# Sequence changes at the interface between a designed three-helix minibinder and FliS

## The target and the starting design

The target was the flagellar protein FliS from *Reticulibacter mediterranei*, possibly one domain of it. FliS proteins are chaperones that bind flagellin before its export.

Target sequence: MEDGEHTVVPISQNDVLALRAILQFYGTYLMQNKMPSAKRSADLLMLQVLIFKLSYVSSLPLLVEELELMKAALNIFIAEVKRRVSGSKGRDGVLESSEQLLRYIDESFSV

The starting design was a minibinder of 78 residues.

Starting binder sequence: MSEEEEEEAVLEYAEEIEELREAFNPSSDFLETVRAYRERGDDLLEKTSNPFLRRLIKVETAILIALELRVRFFEENQ

Here is the predicted structure of the unmutated complex.
């Protein structure tokens, strides 16, 4: 099956480490907040593939669907940090970096 | 802190957080540990001047916050 177009999005090694942790959180979020379904199972599987790809190199080709999943994970992470994590300089720095990464992915993907 | 002391402290911090992440356990004790590491990270960042090391501390803070959220989602769904 052709899954559409792929792209290479350069992501720094530091951002990769944070992103893997954010993707692991998103998996927990899906399992706890979504009813079991074929879509949830597909998203969880795609998350595992994405986490694996990020573990090797930041320059691997990513499918459009993987980029959309990454953006979804970042949006949920940002929203939940604002909602649930007590304010601190560390928290605010993480939010700023996460929002910048999301914009970077959006700009790279929307072209 | 000297450059050698900064690097050693940050690398030890990063290693400890990697071990913490691998030992993930959704409990209040784990959450307390995560929050303690967040406080250590804020303190380290205040004492660290090397821009590369400061970026590493910020990455570890993001990992800790992700862990905190994971634990809290388990607690809320009990």
């Amino acid at each position: 099956m052709e899954d559409g177009e792929h792209t290479v999005v350069p992501i720094s090694q530091n951002d990769v480490l944070a992103l893997r942790a954010i993707l692991q959180f998103y998996g927990t979020y899906l399992m706890q907040n979504k009813m079991p379904s074929a879509k949830r199972s597909a998203d969880l599987l795609m998350l595992q593939v994405l986490i694996f790809k990020l573990s090797y190199v930041s320059s691997l080709p990513l499918l459009v669907e993987e980029l959309e999943l990454m953006k979804a994970a970042l949006n949920i992470f940002i929203a939940e940090v604002k909602r649930r994590v007590s304010g601190s300089k560390g928290r605010d720095g993480v939010l700023e970096s996460s929002e910048q990464l999301l914009r970077y992915i959006d700009e790279s993907f929307s072209v | 802190m000297s450059e050698e002391e900064e690097e050693e402290a940050v690398l030890e911090y990063a290693e400890e957080i990697e071990e913490l992440r691998e030992a993930f356990n959704p409990s209040s004790d784990f959450l307390e540990t995560v929050r303690a590491y967040r406080e250590r990270g804020d303190d380290l960042l205040e004492k660290t001047s090397n821009p590369f090391l400061r970026r590493l501390i910020k990455v570890e803070t993001a990992i800790l916050i992700a862990l905190e959220l994971r634990v809290r989602f388990f607690e809320e769904n009990q």

Structures and outcomes alike were computed, not measured: the effect of each replacement was inferred from how favorably a structure prediction model judged the interface. Whether any of these designs binds in reality is unknown.

In the modelled complex, the binder's third helix carried most of the interface. Its Ile65 and Leu69 packed among the target's Phe77, Val85 and neighboring residues, while Phe73 lay against the target's Phe25 and Tyr29. Ala66 and Ile63 met the target's Ala21. Polar contacts surrounded this core: the binder's Arg55 paired with the target's Asp15 and hydrogen-bonded to Ser12, and Glu76 paired with Arg84. From the second helix, Arg38 hydrogen-bonded to the target's Ser88. On the first, Arg21 sat close to the target's Arg20, a pairing of like charges.

Each trial below was compared with the best design up to that point, called the baseline.

## Trial 1: Arg55 to His, Ile63 to Tyr, Leu69 to Tyr, Arg70 to Val

The variant with Arg55 to His, Ile63 to Tyr, Leu69 to Tyr and Arg70 to Val was predicted to bind the target far less strongly than the baseline, which was therefore kept. In the baseline, Leu69 packed on the target's Phe25, Phe77, Glu80, Arg84 and Val85, and Ile63 on Ala21. The variant had no dependable predicted placement, so its new contacts cannot be read. Two larger, more polar tyrosines may have fitted poorly in these spaces, but the four replacements were not separated.

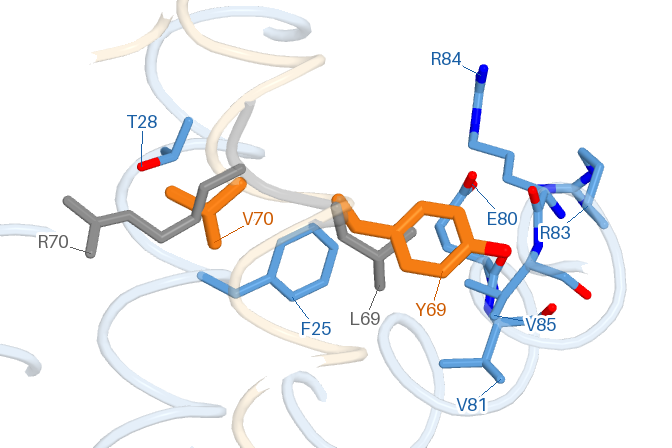
Close-up of Leu69 to Tyr and Arg70 to Val, laid onto the earlier design's pose, with the old side chains in gray, the new ones in orange and target residues including Phe25, Glu80 and Arg84 in blue. Throughout, dashed lines are the polar contacts of just the one model drawn; the text goes by what most predictions agree on, which may be fewer bonds.

## Trial 2: Arg55 to Asp, Ile63 to Val, Glu68 to Gln, Glu76 to Trp

The binder was altered by Arg55 to Asp, Ile63 to Val, Glu68 to Gln and Glu76 to Trp, and its predicted grip on the target stayed about as it was. The baseline did not change. Asp55 lost the contacts with the target's Ser12 and Asp15, and Trp76 hardly met Arg84, where Glu76 had formed a salt bridge. Val63 still packed on Ala21, and residue 68 had little contact in either form. The binder's Arg21 gained a hydrogen bond to the target's Gln24, which may have offset part of the loss.

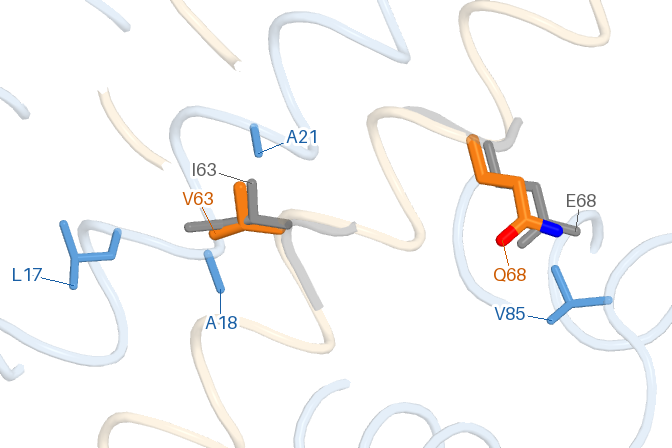
Close-up of Ile63 to Val and Glu68 to Gln, with the target's Leu17, Ala18, Ala21 and Val85.

## Trial 3: Thr33 to Arg, Arg55 to Lys

The predicted change in binding for Thr33 to Arg with Arg55 to Lys was close to none, and the baseline was retained. Residue 33, on the second helix, had no lasting contact with the target before or after. Lys55 kept the positive charge but lost the modelled contacts with the target's Ser12 and Asp15. Those polar contacts, at the edge of the interface, may therefore have contributed little.

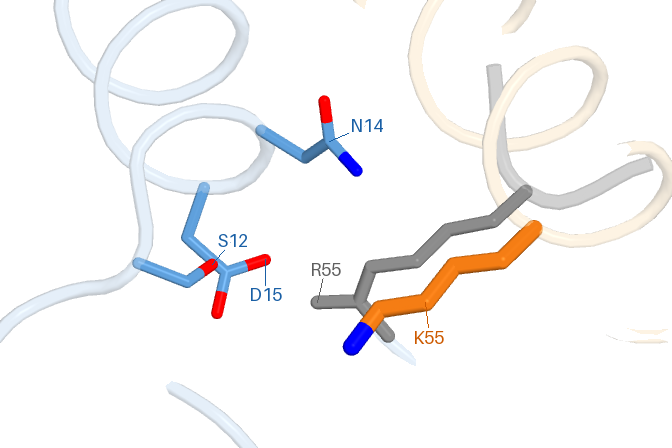
Close-up of Arg55 to Lys, with the target's Ser12, Asn14 and Asp15.

## Trial 4: Ala66 to Leu, Leu69 to Trp

For the variant with Ala66 to Leu and Leu69 to Trp, predicted affinity was far lower than the baseline's, and the baseline stood. Ala66 had packed on the target's Ala21, and Leu69 had filled the space among Phe25, Phe77 and Val85. No trustworthy arrangement was predicted for the variant. Both new side chains were larger, so crowding is a plausible cause, though the pair cannot be divided.

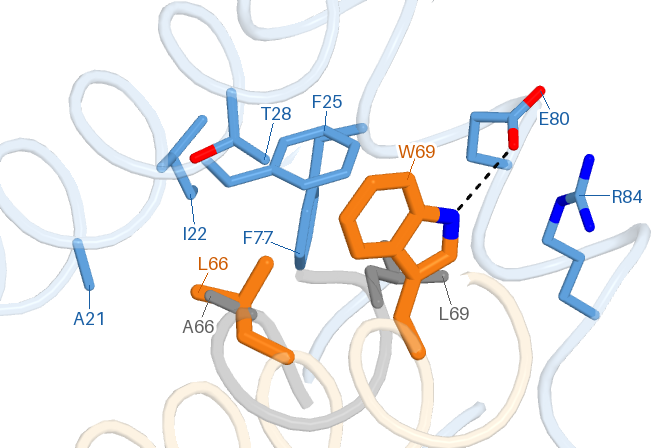
Close-up of Leu69 to Trp and Ala66 to Leu, with target residues including Ala21, Phe25, Phe77 and Arg84.

## Trial 5: Asp42 to Asn, Arg70 to Phe, Phe73 to Trp, Phe74 to Gln

The variant with Asp42 to Asn, Arg70 to Phe, Phe73 to Trp and Phe74 to Gln was predicted to bind far less strongly than the baseline, which remained in place. Phe73 had packed on the target's Phe25, Tyr29, Asn33, Glu80 and Arg84, and Arg70 on Phe25. Asp42 and Phe74 had made only marginal contacts. The modelled placement was again too uncertain to show what replaced them. Added aromatic bulk at residues 70 and 73 may have been hard to accommodate, but no single replacement can be blamed.

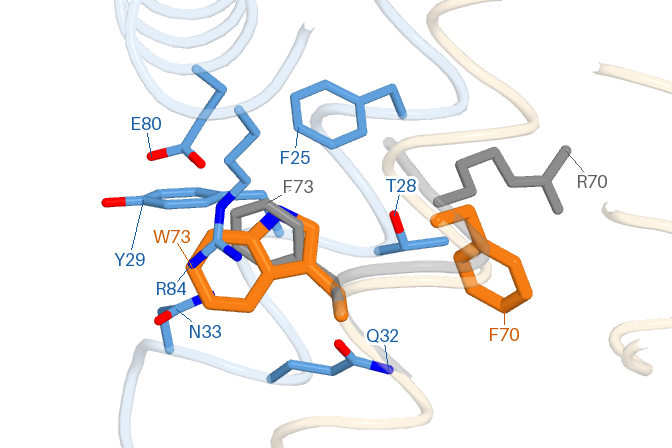
Close-up of Phe73 to Trp and Arg70 to Phe, with target residues including Phe25, Tyr29, Glu80 and Arg84.

## Trial 6: Asp42 to Glu, Arg70 to Met

The binder was altered by Asp42 to Glu and Arg70 to Met, and its predicted grip on the target was thereby tightened. Both replacements were carried forward into a new baseline. Asp42 had only grazed the target's Ser88 and Gly90, whereas the longer Glu42 hydrogen-bonded to Ser88 and to the backbone of Gly90. Arg70 had packed on Phe25 alone; Met70 packed on Gln24, Phe25 and Thr28. An uncharged, flexible side chain probably suited that surface better, although the shares of the two replacements are unknown.

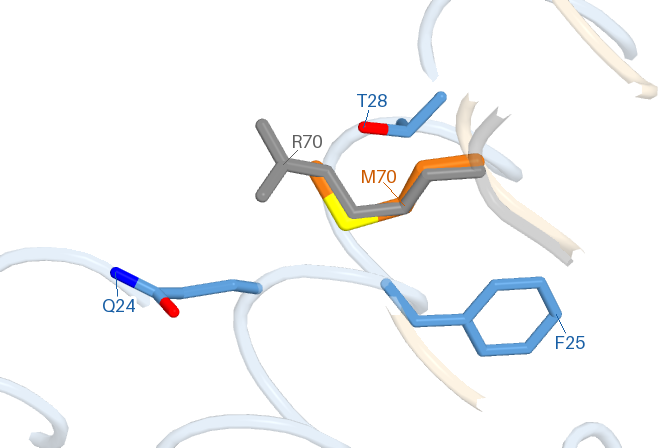
Close-up of Arg70 to Met, with the target's Gln24, Phe25 and Thr28.

## Trial 7: Glu42 to Arg, Glu76 to Gln

The predicted change in binding for Glu42 to Arg with Glu76 to Gln was a decrease, so the baseline was kept. Arg42 lost the hydrogen bonds to the target's Ser88 and Gly90, and Gln76 lost the salt bridge with Arg84. Residue 42 also lay near the target's Lys89 and Arg91, so the reversal of charge there may have been unfavorable. The effect of Gln76 was not isolated.

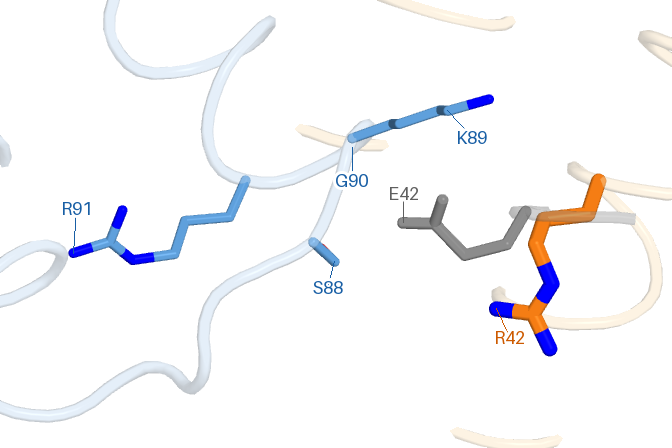
Close-up of Glu42 to Arg, with the target's Ser88, Lys89, Gly90 and Arg91.

## Trial 8: Glu42 to Ser, Leu69 to Tyr

For the variant with Glu42 to Ser and Leu69 to Tyr, predicted affinity was far lower than the baseline's, and the baseline was unchanged. Glu42 had bonded to the target's Ser88 and Gly90, while Leu69 had packed on Phe25, Phe77 and Arg84. No reliable pose emerged. The polar hydroxyl and greater size of tyrosine may have been unwelcome at residue 69, but Ser42 could have contributed as well.

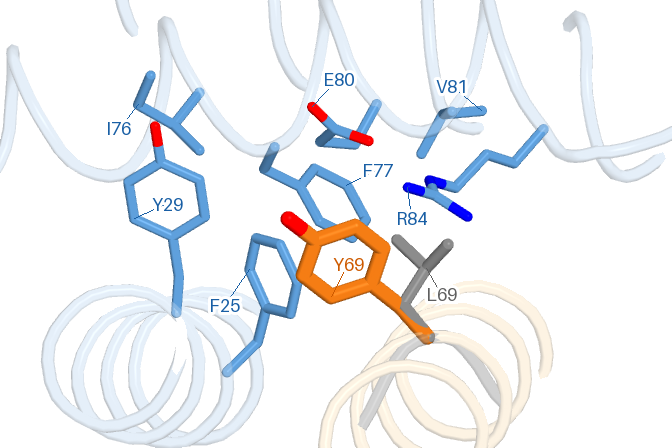
Close-up of Leu69 to Tyr, laid onto the earlier design's pose, with target residues including Phe25, Phe77 and Arg84.

## Trial 9: Ile65 to Ala, Asn77 to Gly

The variant with Ile65 to Ala and Asn77 to Gly was predicted to bind far less strongly than the baseline, which was retained. Ala65 still touched the target's Phe77 and Val94 but no longer reached Val85 or Arg91. Gly77 hardly met Gln32, on which Asn77 had packed. A new salt bridge between the binder's Glu46 and the target's Lys89 did not compensate. Lost hydrophobic bulk at residue 65 is a likely contributor, although Gly77 was present too.

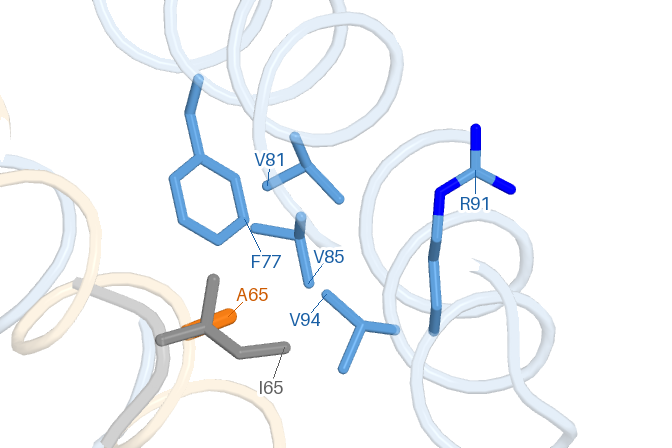
Close-up of Ile65 to Ala, with target residues including Phe77, Val85, Arg91 and Val94.

## Trial 10: Arg38 to Ala, Glu42 to Asp, Arg72 to Glu, Phe73 to Ile

The binder was altered by Arg38 to Ala, Glu42 to Asp, Arg72 to Glu and Phe73 to Ile, and its predicted grip was left about as it was. The baseline stood. Ala38 and Asp42 both lost their bonds to the target's Ser88 region, and Glu72 barely met Arg84. Ile73 kept its packing on Phe25 and Tyr29 and added Gln32, while giving up Glu80 and Arg84. Retained hydrophobic contact at residue 73 may have helped to balance the polar losses.

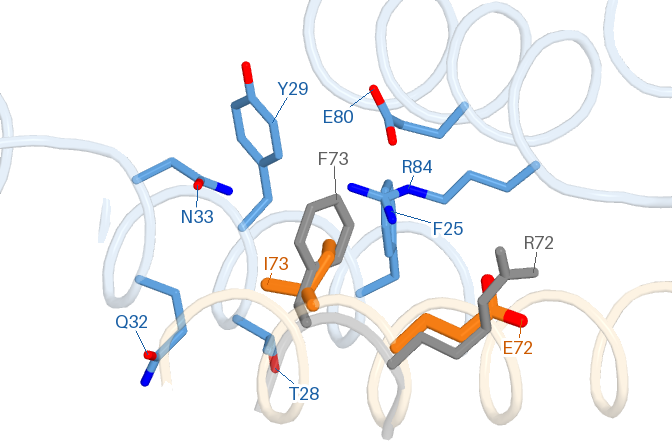
Close-up of Phe73 to Ile and Arg72 to Glu, with target residues including Phe25, Tyr29, Gln32 and Arg84.

## Trial 11: Ala62 to Trp, Phe74 to Arg

The predicted change in binding for Ala62 to Trp with Phe74 to Arg was close to none, and the baseline remained. Ala62 had packed only on the target's Val94. Trp62 spread over Ala18, Ile22, Phe77, Val94, Ser97, Ser98 and Leu101, and hydrogen-bonded to Ser98. Arg74 only grazed Thr28 and Gln32, and Glu42 lost its bonds to Ser88 and Gly90. Those losses may have cancelled the gain in aromatic contact.

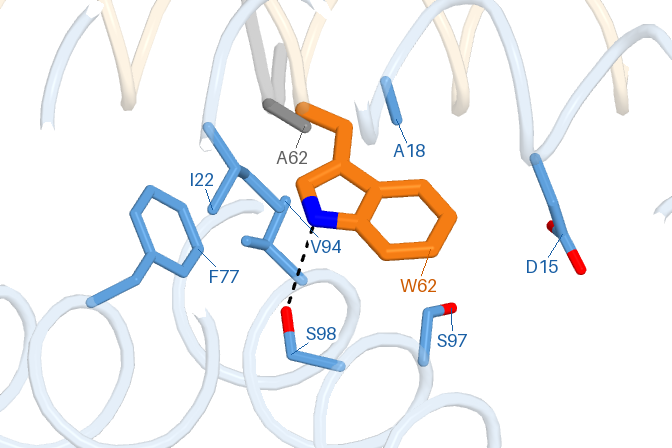
Close-up of Ala62 to Trp, with target residues including Ala18, Phe77, Val94 and Ser98.

## Trial 12: Arg38 to Ile, Leu56 to Phe, Lys58 to Gln, Ala66 to Gln

For the variant with Arg38 to Ile, Leu56 to Phe, Lys58 to Gln and Ala66 to Gln, predicted affinity was far lower than the baseline's, so the baseline was kept. Ile38 lost the hydrogen bond to the target's Ser88, while residues 56 and 58 remained peripheral. Gln66 still packed on Ala21, but the neighboring Ile63 lost that residue and Ile65 lost Phe77. The larger, polar Gln66 may have disturbed this packing; the contacts do not settle the matter.

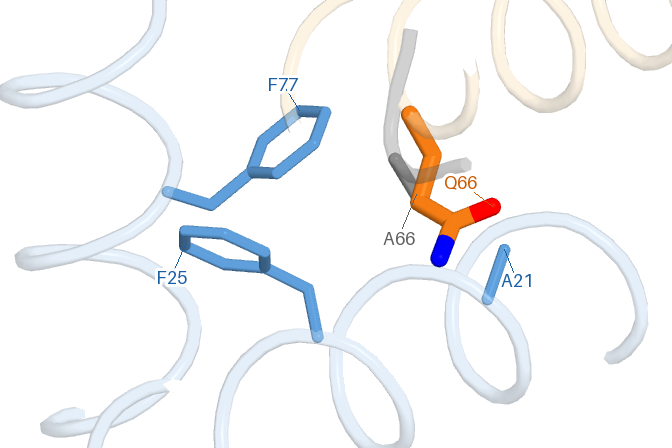
Close-up of Ala66 to Gln, with the target's Ala21, Phe25 and Phe77.

## Trial 13: Thr61 to His, Phe73 to His

The variant with Thr61 to His and Phe73 to His was predicted to bind less strongly than the baseline, which did not change. His61 packed on the target's Gly90 and Val94, as Thr61 had. His73 kept Phe25 and Tyr29 and formed hydrogen bonds to Asn33 and Glu80, but no longer packed on Arg84. A more polar ring may have suited the aromatic surface less well, despite its new bonds.

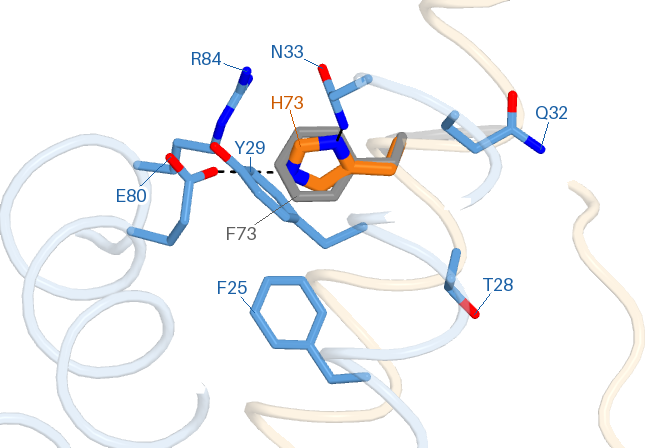
Close-up of Phe73 to His, with target residues including Phe25, Tyr29, Asn33 and Glu80.

## Trial 14: Val59 to Thr, Phe73 to Ile

The binder was altered by Val59 to Thr and Phe73 to Ile, and its predicted grip was thereby tightened. This variant became the baseline. Thr59 packed on the target's Asn14, just as Val59 had. Ile73 packed on Phe25, Thr28, Tyr29 and Gln32, leaving Glu80 and Arg84. A compact hydrophobic side chain may suit that surface, but Ile73 had given no net gain in Trial 10 among other replacements, so the credit remains unassigned.

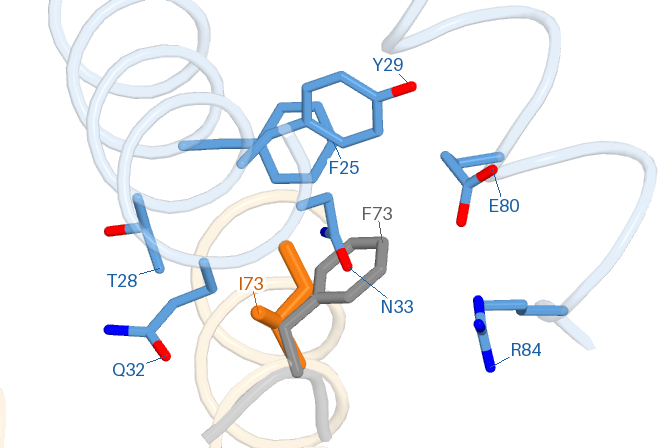
Close-up of Phe73 to Ile, with target residues including Phe25, Thr28, Tyr29 and Gln32.

## Trial 15: Arg55 to Thr, Arg72 to Asp

The predicted change in binding for Arg55 to Thr with Arg72 to Asp was close to none, and the baseline was retained. In this baseline Arg55 only grazed the target's Asn14, and Thr55 did the same. Arg72 had bonded to the backbone of Arg84 while lying close to its like charge; Asp72 barely touched that residue. Relief from the like charge may have offset the lost bond.

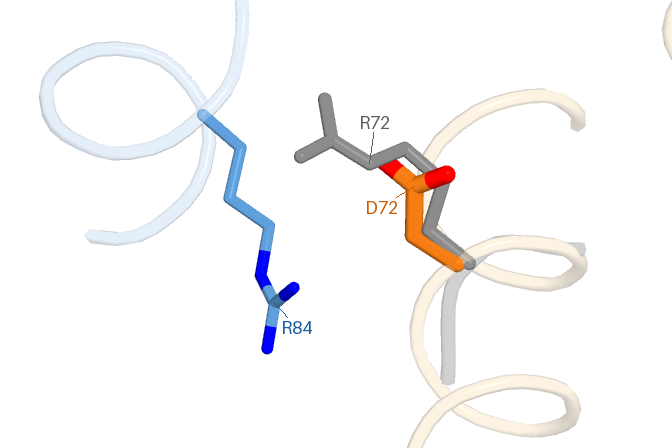
Close-up of Arg72 to Asp, with the target's Arg84.

## Trial 16: Leu69 to Lys, Phe74 to Leu

For the variant with Leu69 to Lys and Phe74 to Leu, predicted affinity was far lower than the baseline's, and the baseline stood. Leu69 had packed on the target's Phe25, Phe77, Glu80, Arg84 and Val85, and Phe74 on Thr28. The variant's placement could not be trusted. A charged lysine is poorly matched to a largely hydrophobic space, which may explain much of the loss, though Leu74 was not tested alone.

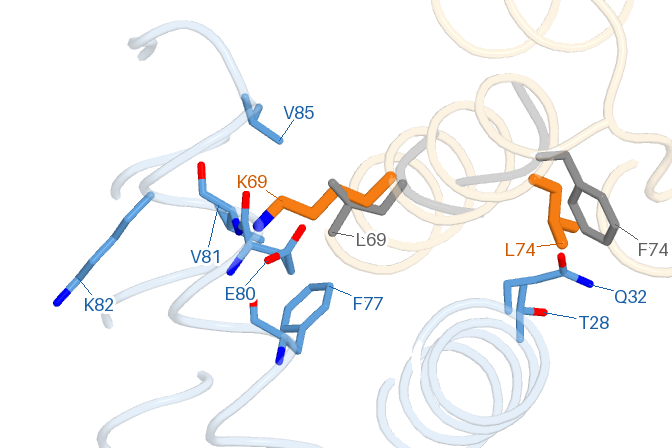
Close-up of Leu69 to Lys and Phe74 to Leu, laid onto the earlier design's pose, with target residues including Thr28, Phe77, Glu80 and Val85.

## Trial 17: Arg21 to Trp, Leu56 to Ile, Lys58 to Ile, Thr61 to Ser

The variant with Arg21 to Trp, Leu56 to Ile, Lys58 to Ile and Thr61 to Ser was predicted to bind more strongly than the baseline, and it took the baseline's place. Trp21 packed on the target's Leu17, Arg20, Ala21 and Gln24, keeping the hydrogen bond to Gln24. Ile58 now packed on Gly93 and Val94, which Lys58 had hardly reached. Ile56 stayed marginal, and Ser61 made less contact than Thr61. Greater hydrophobic contact at residues 21 and 58 is the likeliest reason, but the four were not separated.

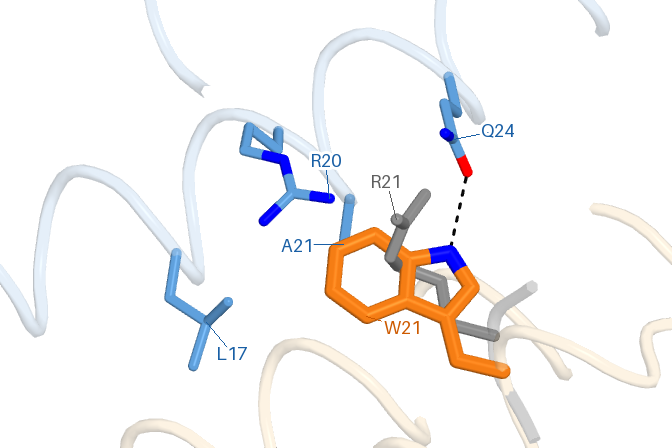
Close-up of Arg21 to Trp, with the target's Leu17, Arg20, Ala21 and Gln24.

## Trial 18: Glu42 to Tyr, Ala66 to Tyr

The binder was altered by Glu42 to Tyr and Ala66 to Tyr, and its predicted grip was thereby loosened greatly. The baseline was kept. Tyr42 lost every bond that Glu42 had made to the target's Ser88, Lys89 and Gly90. Tyr66 packed on Ala21, Gln24 and Phe25 and bonded to Gln24, yet Trp21 and Met70 lost Gln24 and Ile63 lost Ala21. The bulk of Tyr66 may have displaced its neighbors.

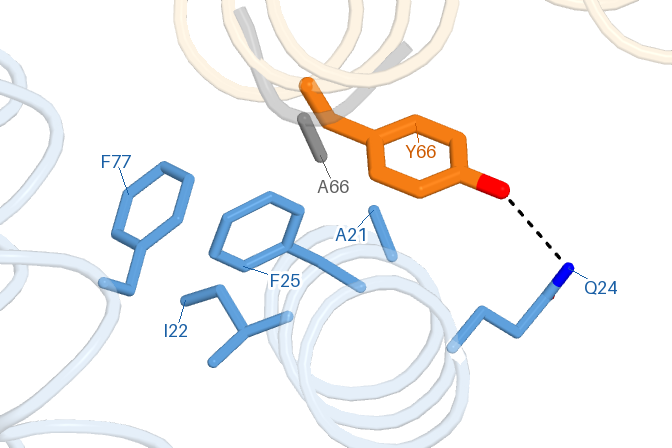
Close-up of Ala66 to Tyr, with target residues including Ala21, Gln24 and Phe25.

## The final design

The best design overall was the one from Trial 17, with a predicted affinity far higher than that of the starting design.

Final binder sequence: MSEEEEEEAVLEYAEEIEELWEAFNPSSDFLETVRAYRERGEDLLEKTSNPFLRRIIITESAILIALELMVRIFEENQ

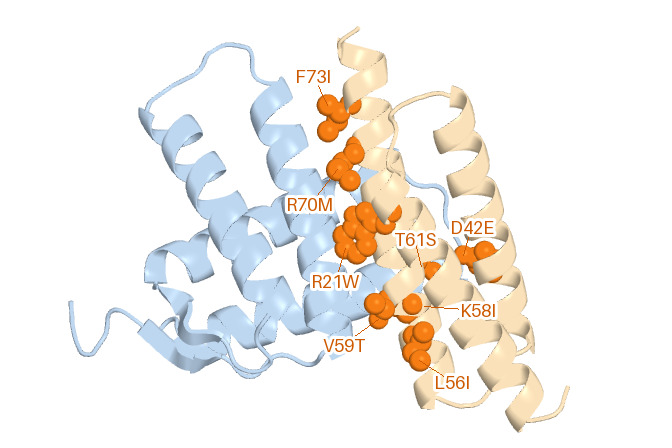
The whole final complex, with the target in pale blue, the binder in pale orange and the side chains that differ from the start shown as orange spheres.

## What this target wants from a binder

The predictions favored a hydrophobic core on the third helix. Leucine at residue 69, facing the target's Phe25 and Phe77, was the clearest preference: tyrosine, tryptophan and lysine each accompanied a large predicted loss, though never alone. Ile65 appeared to need its bulk against Phe77, Val85 and Val94. Ala66, against Ala21, seemed to need to stay small, since leucine, glutamine and tyrosine all coincided with large predicted losses.

Around Phe25, Thr28 and Tyr29, the predictions favored flexible or compact hydrophobic side chains, namely methionine at residue 70 and isoleucine at 73. Tryptophan at 21 and isoleucine at 58 extended such contact to Leu17 and Val94. All four arrived with other replacements, so their separate values remain uncertain.

Polar contacts at the rim looked more negotiable. Glutamate at 42 suited Ser88 and the Gly90 backbone, and arginine there, close to Lys89 and Arg91, is best avoided; yet aspartate was tolerated in one combination. Residue 55 accepted aspartate, lysine and threonine without a clear predicted change, so its salt bridge with Asp15 appeared dispensable. The predictions therefore favored securing the hydrophobic core first, keeping residue 66 small, and treating rim bonds as secondary.